# Antibody variants against the copper chaperone CopZ

The target is the copper chaperone CopZ from Alkalibaculum: MKKTRLCIDGIVDKETQDRVIHQLYNMNGIREAQLSSDKQAIEVIYDEKTSSEEINNHLQNNGYKIFK

The starting antibody Fv, numbered sequentially along each chain: VH: EVHLQQSGPELVKPGASVKMSCKTSGYFETYFSFHWMKQSHGKSLEWIGGINVASGETTYNQKFKVRATLTVGRSSSTAYMDLRSLTSEDSAVYYCVREHTYGPTRDEVWGAGTTVTVSS VL: DIVLTQSPGSLTVSLGQRATISCRASESLEFDTINFLHWYQQKPGQSPKLLIYRGSKPSFGIPARFNGSGSGTDFALTINPVEADDVATYFCQQDFDDQETFGGGTKLEIK

The two are predicted to dock like this:
């Protein structure tokens, strides 16, 4: 398993948080998706069925802006 | 309140196949996953597999992989399991489970189970 | 497959007492401080119900007297105080890898 941190535009908004988490669970290989303790990012644990690049592409293709 | 309506009991002979259904009373959201569990009388649970509604991708317990097929019908809001080549060891209650996570909360809804009896 | 060993197999306690159920995994279930270990309750004649997920997080609506603890390979479910409604079999379950497994169960009874 691996972990990635996603800094997403507007993530402080709770409806955006829920929508991003739901969007991630549309992917295969997502084991955990949660708001970070500092509430600035979504932390994602994933397995070999996906990658951090695929996760980023999936969110961007669905209208979310990710900062590096 | 969300309910999972599972198909009725099955009495079959060895070698037969059964296809079980699990209909949700609520919305069939793309972020749901469905899992199937086997429980023989008086014993623990055994995971058969899971299916992601959005992608249709499946993961199977290796013990069941050659005999089980999981599908979803999004227009019917129904998850299915086709279990083949049944033996007396397959006599059990089979549960469907809907899983999703929102915010810090993980939620599961369990069906009441489908009883399968395999008799010679 | 990851083997989960529960102990004891059965447990009898008095109302209002503490019950502790152990689950030991053959491999660590921890990644990045997250434990992929869950607890279920199954009352007689009923479907299982999720009690605790990720080692210690209560499922929606679960009373505070149910507490999950432990990490890595050693986990416990504590019920304190035990109430009459808690008569059930309790299972631990892991989803650390792609082969989900359950413990053998612990039957709780009240004397």
């Amino acid at each position: 398993m691996k972990k990635t941190r996603l800094c997403i535009d507007g993530i402080v908004d709770k409806e955006t948080q829920d929508r991003v988490i739901h969007q991630l669970y549309n992917m295969n290989g997502i084991r955990e998706a949660q708001l970070s303790s500092d509430k600035q990012a979504i932390e994602v644990i994933y397995d070999e069925k996906t990658s951090s690049e695929e996760i980023n592409n999936h969110l961007q293709n669905n209208g979310y802006k990710i900062f590096k | 309140e969300v309910h999972l309506q599972q198909s009725g009991p099955e009495l079959v002979k060895p070698g037969a196949s059964v296809k079980m259904s699990c209909k949700t009373s609520g919305y069939f959201e793309t972020y749901f996953s469905f899992h199937w569990m086997k429980q023989s009388h008086g014993k623990s649970l055994e995971w058969i597999g899971g299916i992601n509604v959005a992608s249709g991708e499946t993961t199977y317990n290796q013990k069941f992989k050659v005999r089980a097929t999981l599908t979803v019908g999004r227009s019917s809001s129904t998850a299915y399991m086709d279990l083949r080549s049944l033996t007396s060891e397959d006599s059990a209650v089979y549960y469907c489970v809907r899983e999703h996570t929102y915010g810090p909360t993980r939620d599961e809804v369990w069906g009441a189970g489908t009883t399968v009896t395999v008799s010679s | 497959d990851i083997v989960l060993t529960q102990s004891p197999g059965s447990l009898t306690v008095s109302l209002g007492q503490r019950a502790t159920i152990s689950c030991r995994a053959s491999e660590s279930l921890e990644f990045d401080t997250i434990n992929f270990l869950h607890w279920y309750q199954q009352k007689p004649g009923q479907s299982p119900k999720l009690l605790i997920y990720r080692g210690s997080k209560p499922s929606f609506g679960i009373p505070a007297r149910f507490n999950g603890s432990g990490s890595g390979t050693d986990f416990a479910l504590t019920i304190n105080p035990v109430e009459a409604d808690d008569v059930a079999t309790y299972f631990c379950q892991q989803d650390f890898d792609d082969q989900e497994t359950f413990g053998g169960g612990t039957k709780l009874e009240i004397k």

All structures and effects on binding described here are computer predictions, not measurements.

## Around the target's His22, Tyr25 and Asn26

Q: Heavy-chain Tyr31 lies against the target's His22, and light-chain Phe31 against its Met1, Lys2 and Ile45. What does heavy-chain Y31I/light-chain F31L do?

A: It gives a predicted loss against the parent (the best design so far, here the starting one). The variant cannot be placed reliably on the target. Aliphatic side chains may cover these surfaces less well than rings, though neither substitution can be singled out.

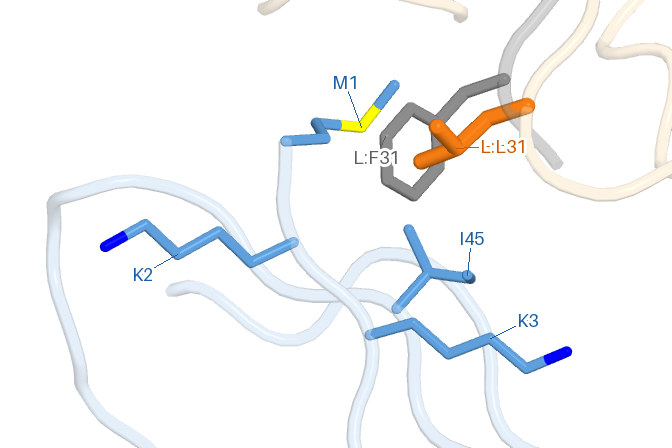
Light-chain F31L beside the target's Met1, Lys2, Lys3 and Ile45, with the old side chain gray, the new one orange and target residues blue. Each close-up shows one of several predicted models, with close polar atoms joined by dashes; a bond that most other predictions lack is treated as absent in the text.

Q: Heavy-chain Asn52, in CDR-H2, only grazes the target from Tyr25 to Asn28. What follows from N52G?

A: Computed binding goes up, and this variant becomes the parent. Gly52 has no lasting contact, but its neighbors rearrange. Heavy-chain His100 now rests on the target's Tyr25, and heavy-chain Thr101 trades packing against Tyr25 for a backbone hydrogen bond to it, while heavy-chain Glu57 loses its hydrogen bond to the target's Asn28. Removing the side chain may let the loops settle better against the helix.

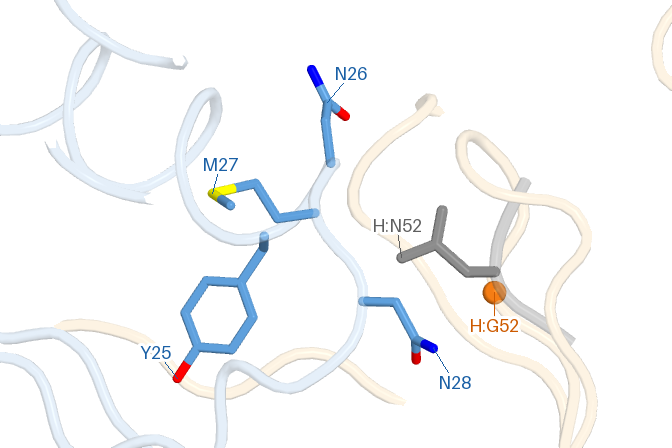
Heavy-chain N52G with the target's Tyr25, Asn26, Met27 and Asn28.

Q: Heavy-chain Ser55 brushes the target's Asn26 and Asn28, and heavy-chain Tyr102 leans on its Ile21. How does S55R/Y102T fare?

A: The pair is predicted to weaken binding, and no dependable pose emerges. Threonine may be too short to reach Ile21, or arginine may fit poorly, but the effects cannot be separated.

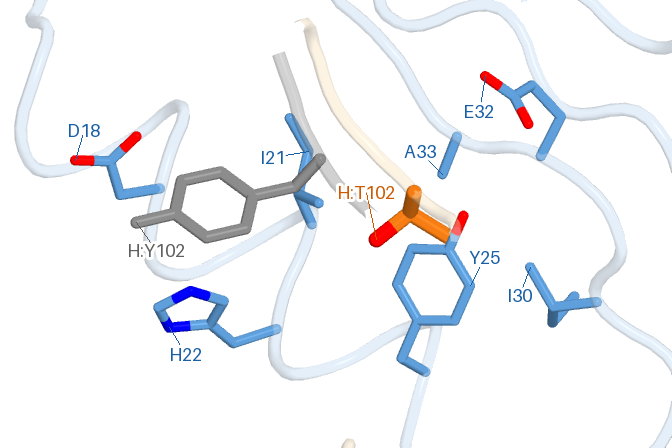
Heavy-chain Y102T, laid onto the parent's pose, near the target's Asp18, Ile21, His22 and Tyr25.

Q: In this parent, heavy-chain Tyr31 covers the target's His22 and Tyr25 and makes a backbone hydrogen bond to Asn26. What about Y31R?

A: Computed binding goes down. Arg31 retains only the His22 contact, although light-chain Ile34 picks up the target's Glu32. A flexible, charged chain probably spans the helix surface less well than a flat ring.

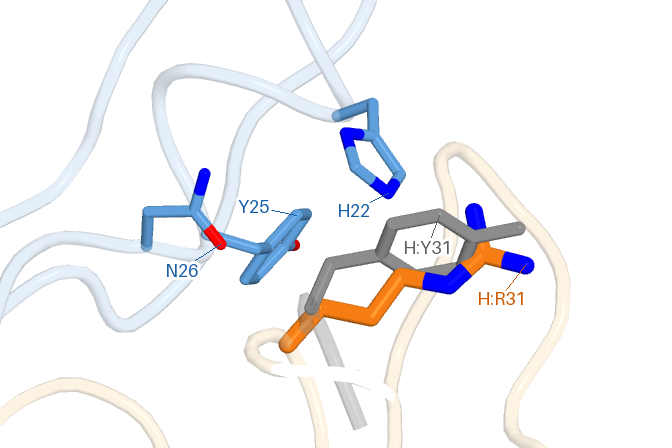
Heavy-chain Y31R with the target's His22, Tyr25 and Asn26.

Q: Heavy-chain His100, in CDR-H3, sits against the target's Tyr25. What is the effect of H100W?

A: Predicted binding is about unchanged, so the parent stays. Trp100 touches the target's His22 as well as Tyr25. There seems to be room for a larger ring, but the added contact brings no evident benefit.

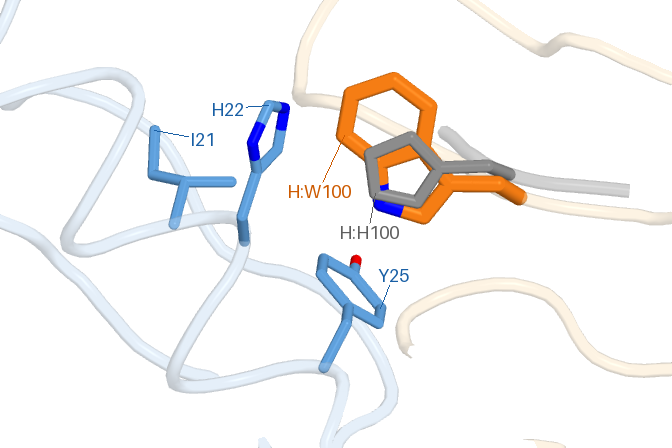
Heavy-chain H100W with the target's Ile21, His22 and Tyr25.

Q: What if heavy-chain Tyr31, which meets the target's His22, Tyr25 and Asn26, takes the substitution Y31L?

A: The result is a predicted loss. Leu31 reaches the same residues, but without the backbone hydrogen bond. Heavy-chain Glu57 regains its hydrogen bond to the target's Asn28, and heavy-chain Thr101 replaces His100 in packing against Tyr25. As with arginine, the likely lesson is that tyrosine's ring fits the helix better and helps position the backbone.

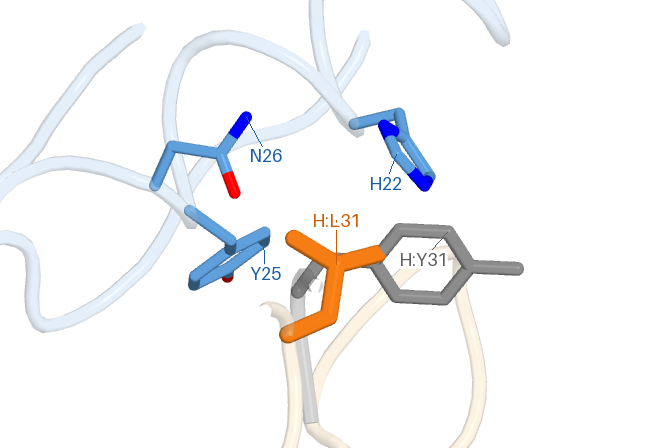
Heavy-chain Y31L with the target's His22, Tyr25 and Asn26.

Q: Heavy-chain Thr30, in CDR-H1, hydrogen-bonds to the target's Asn26. What does T30W do?

A: Computed binding drops sharply, and the variant has no trustworthy pose. Tryptophan lacks threonine's hydroxyl, and its bulk probably crowds a close polar contact.

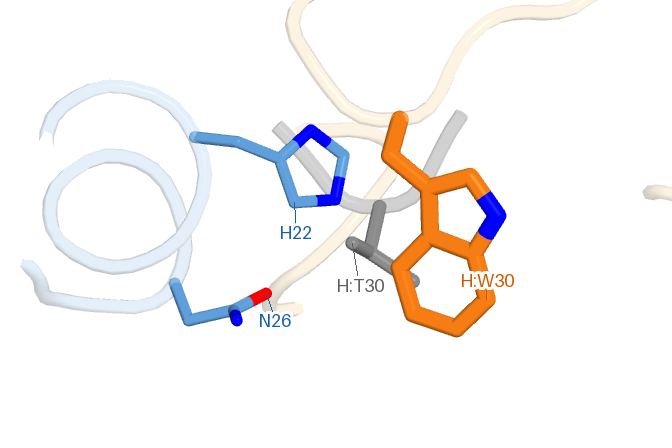
Heavy-chain T30W with the target's His22 and Asn26.

## The Met1 patch and the helix face

Q: Light-chain Phe36, in CDR-L1, presses on the target's Met1. How does F36L compare?

A: It brings a large predicted loss, with the position of the antibody left uncertain. Leucine is still hydrophobic, so the missing ingredient is probably size or a flat aromatic face, which suits methionine's sulfur-containing chain.

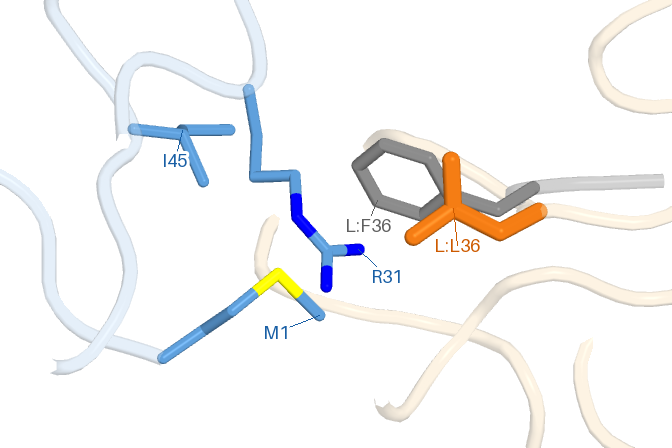
Light-chain F36L with the target's Met1, Arg31 and Ile45.

Q: Heavy-chain Tyr102, in CDR-H3, rests on the target's Ile21. What happens with Y102L?

A: This substitution is predicted to weaken binding. Leu102 contacts the target's Tyr25 instead of Ile21, which suggests that a shorter side chain cannot extend as far along the helix.

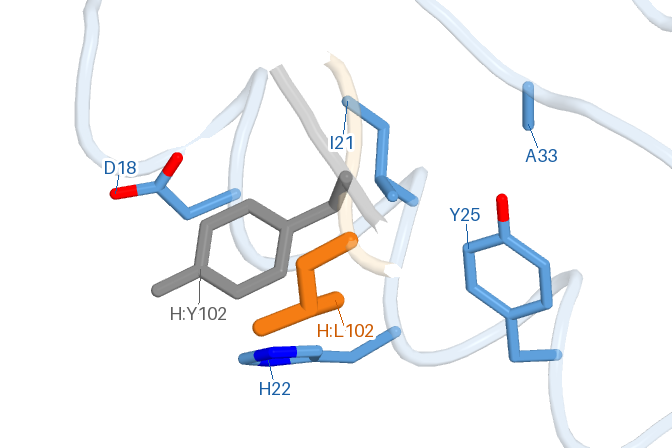
Heavy-chain Y102L near the target's Asp18, Ile21, His22 and Tyr25.

Q: Heavy-chain Ser55 has only a glancing contact with the target's Asn26 and Asn28. What does S55T change?

A: Computed binding holds roughly level, and the parent is kept. Thr55 skims the same residues and the target's Met27. An extra methyl group apparently adds too little to make firm contact.

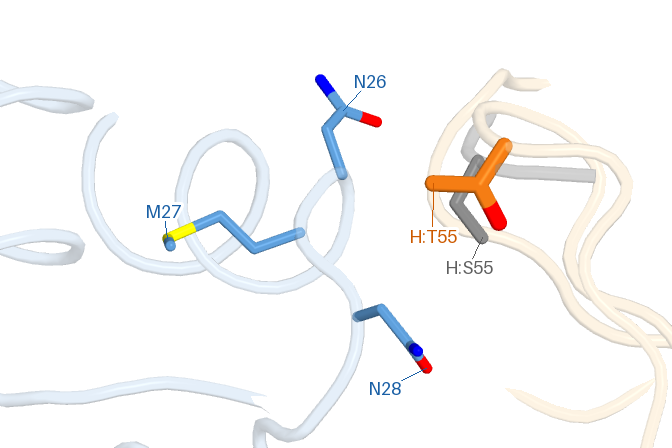
Heavy-chain S55T with the target's Asn26, Met27 and Asn28.

Q: Heavy-chain Tyr31 engages the target's His22, Tyr25 and Asn26, while light-chain Asp95, in CDR-L3, has a backbone hydrogen bond to its Arg31. What comes of heavy-chain Y31S/light-chain D95W?

A: A predicted loss follows, with no reliable picture of the complex. Serine gives up the ring, and tryptophan replaces a negative charge near an arginine with bulk. Either or both could be responsible.

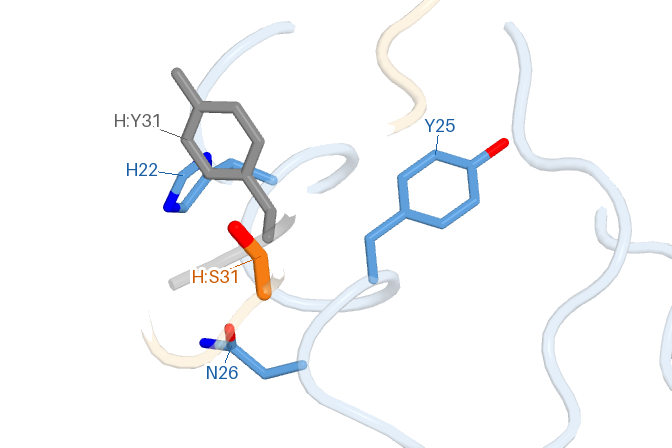
Heavy-chain Y31S with the target's His22, Tyr25 and Asn26.

Q: Heavy-chain Pro104, in CDR-H3, has no consistent contact with the target, and light-chain Phe36 touches its Met1. How does heavy-chain P104G/light-chain F36W perform?

A: It is a predicted gain, and both substitutions pass into the new parent. Gly104 makes a backbone hydrogen bond to the target's Glu32, and Trp36 spreads across Met1, Arg31 and Ile45. Light-chain Asp32 also takes over from Ile34 in touching Ile45. Glycine offers flexibility and a backbone NH that proline lacks, while tryptophan offers a broader ring. Both may help, but neither is tested alone.

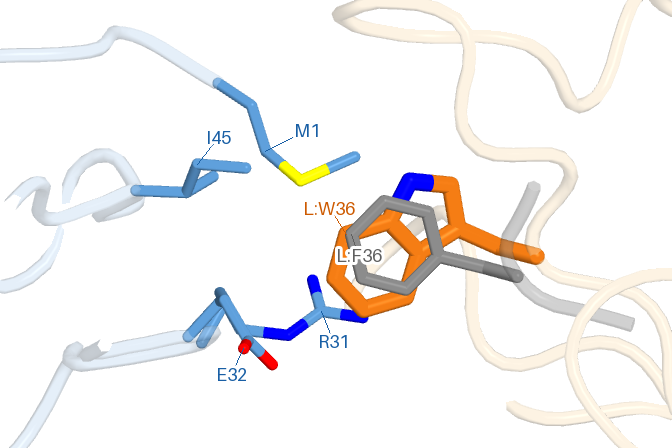
Light-chain F36W with the target's Met1, Arg31, Glu32 and Ile45.

Q: Heavy-chain Ala54 sits against the target's Asn26. Heavy-chain Tyr102 now hydrogen-bonds to its Asp18 and covers Ile21 and His22. What does A54S/Y102M do?

A: Computed binding falls. Ser54 still meets Asn26, and Met102 touches Ile21, His22 and Tyr25. However, the Asp18 bond is gone, as is heavy-chain Tyr31's backbone bond to Asn26. Methionine cannot stand in for tyrosine's hydroxyl, which may matter, though A54S could share the blame.

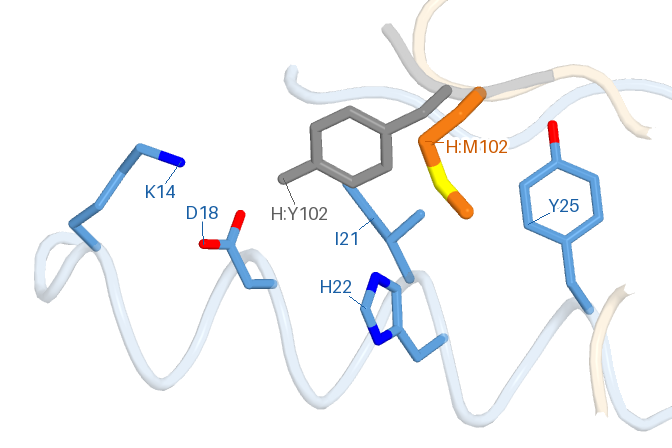
Heavy-chain Y102M near the target's Asp18, Ile21, His22 and Tyr25.

## CDR-H2, CDR-L3 and the target's loops

Q: Heavy-chain Ser55 still lies at the fringe of the target's Asn26 and Asn28. What is the result of S55Y?

A: The substitution is predicted to strengthen binding and is carried forward in the parent. Tyr55 lies against the target's Asn26 and His58, and heavy-chain Glu57 gains a hydrogen bond to the backbone of Asn28. The long, rigid ring likely bridges a gap that serine and threonine leave open.

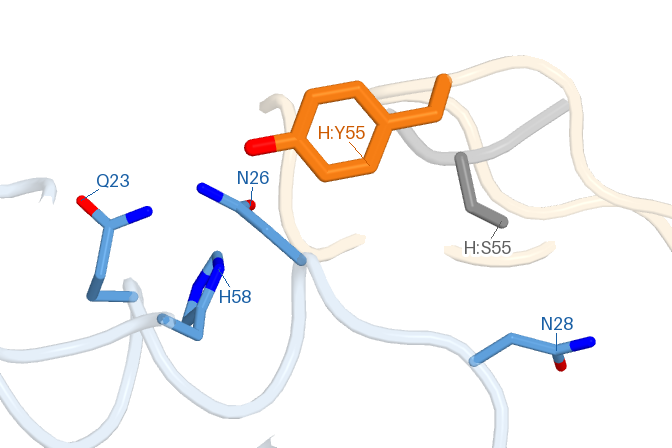
Heavy-chain S55Y with the target's Gln23, Asn26, Asn28 and His58.

Q: Heavy-chain Thr58 makes faint contact with the target's Asn28. What about T58R?

A: Computed binding declines. Arg58 finds no steady partner on the target, and so small a change in contacts does not explain the result.

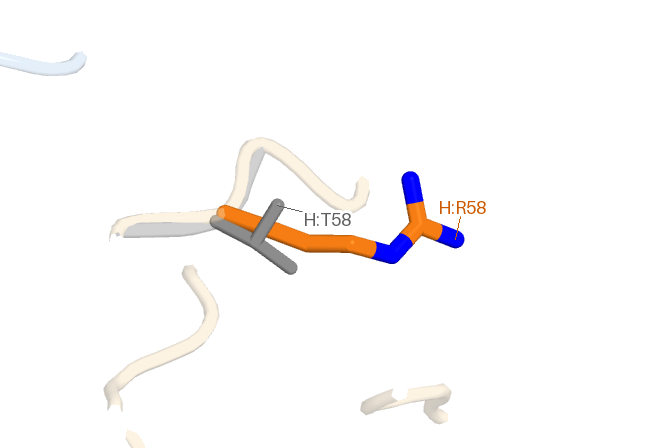
Heavy-chain T58R, with no target residue close enough to be drawn.

Q: Light-chain Asp98 is close to the target's Glu48, another negative charge. What does D98Y do?

A: It produces a predicted loss. Tyr98 only skirts the target's Glu48 and Lys49. Removing a like-charge pair is evidently not enough, and the contacts leave the cause unclear.

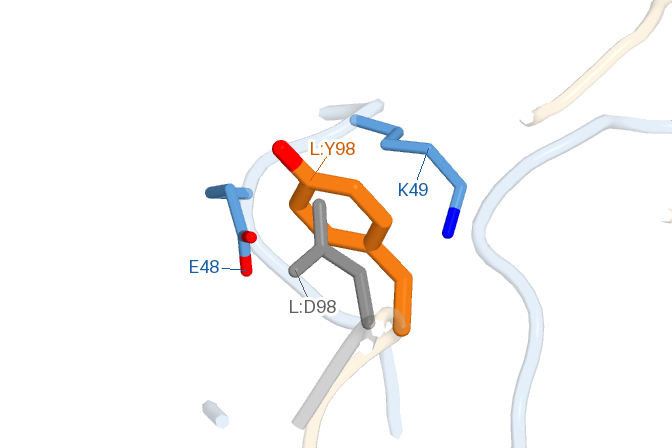
Light-chain D98Y with the target's Glu48 and Lys49.

Q: Heavy-chain Ala54 nestles against the target's Asn26. What does A54S do on its own?

A: It is predicted to weaken binding. Ser54 keeps that contact and heavy-chain Glu57 gains a hydrogen bond to the target's Asn28, but heavy-chain Tyr55 loses the target's His58. The added hydroxyl may nudge the loop and displace the neighboring ring.

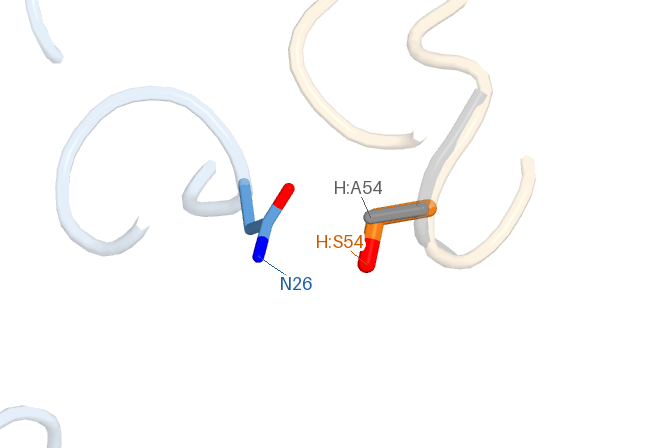
Heavy-chain A54S with the target's Asn26.

## The whole interface

The best design carries heavy-chain N52G/S55Y/P104G and light-chain F36W. Its predicted binding is far better than that of the starting design, and its modelled interface is moderately confident.

Its sequence is: VH: EVHLQQSGPELVKPGASVKMSCKTSGYFETYFSFHWMKQSHGKSLEWIGGIGVAYGETTYNQKFKVRATLTVGRSSSTAYMDLRSLTSEDSAVYYCVREHTYGGTRDEVWGAGTTVTVSS VL: DIVLTQSPGSLTVSLGQRATISCRASESLEFDTINWLHWYQQKPGQSPKLLIYRGSKPSFGIPARFNGSGSGTDFALTINPVEADDVATYFCQQDFDDQETFGGGTKLEIK

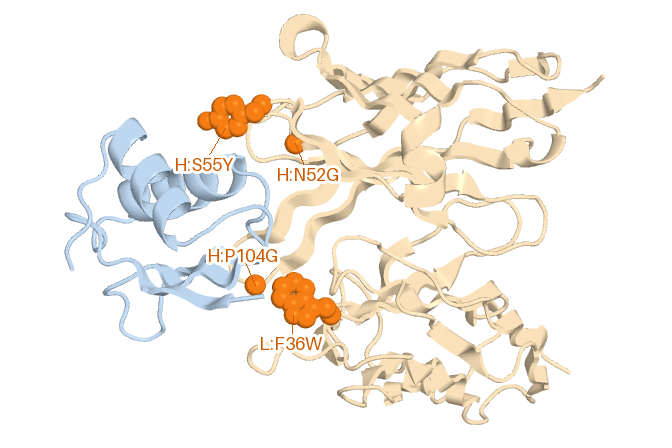
The final complex, with the target pale blue, the binder pale orange and the side chains that differ from the start as orange spheres.

Q: What does CopZ want from a binder?

A: Along the target's helix from Asp18 to Asn26, the predictions favor aromatic side chains backed by hydrogen bonds. Heavy-chain Tyr31 covers His22 and Tyr25, Tyr102 covers Ile21 and bonds to Asp18, and Tyr55 links Asn26 with the target's His58. Heavy-chain position 100 accepts either histidine or tryptophan. Near the target's Asn26, small residues are favored at other heavy-chain positions: threonine at 30, glycine at 52 and alanine at 54.

At the target's Met1 and Ile45, the predictions again favor rings, with light-chain Phe31 and Trp36 covering both and Phe96 joining them on Met1. Trp36 is supported only in combination with heavy-chain Gly104, whose bond to Glu32 is not evident in the final model. Around this patch, light-chain Asp32, Arg54 and Asp95 form salt bridges with the target's Lys3, Glu32 and Arg31 respectively, though none is tested alone.

The predictions argue most strongly against tryptophan at heavy-chain 30 and leucine at light-chain 36. They also disfavor the non-aromatic replacements tried at heavy-chain 31 and 102, serine at heavy-chain 54, arginine at heavy-chain 58 and tyrosine at light-chain 98.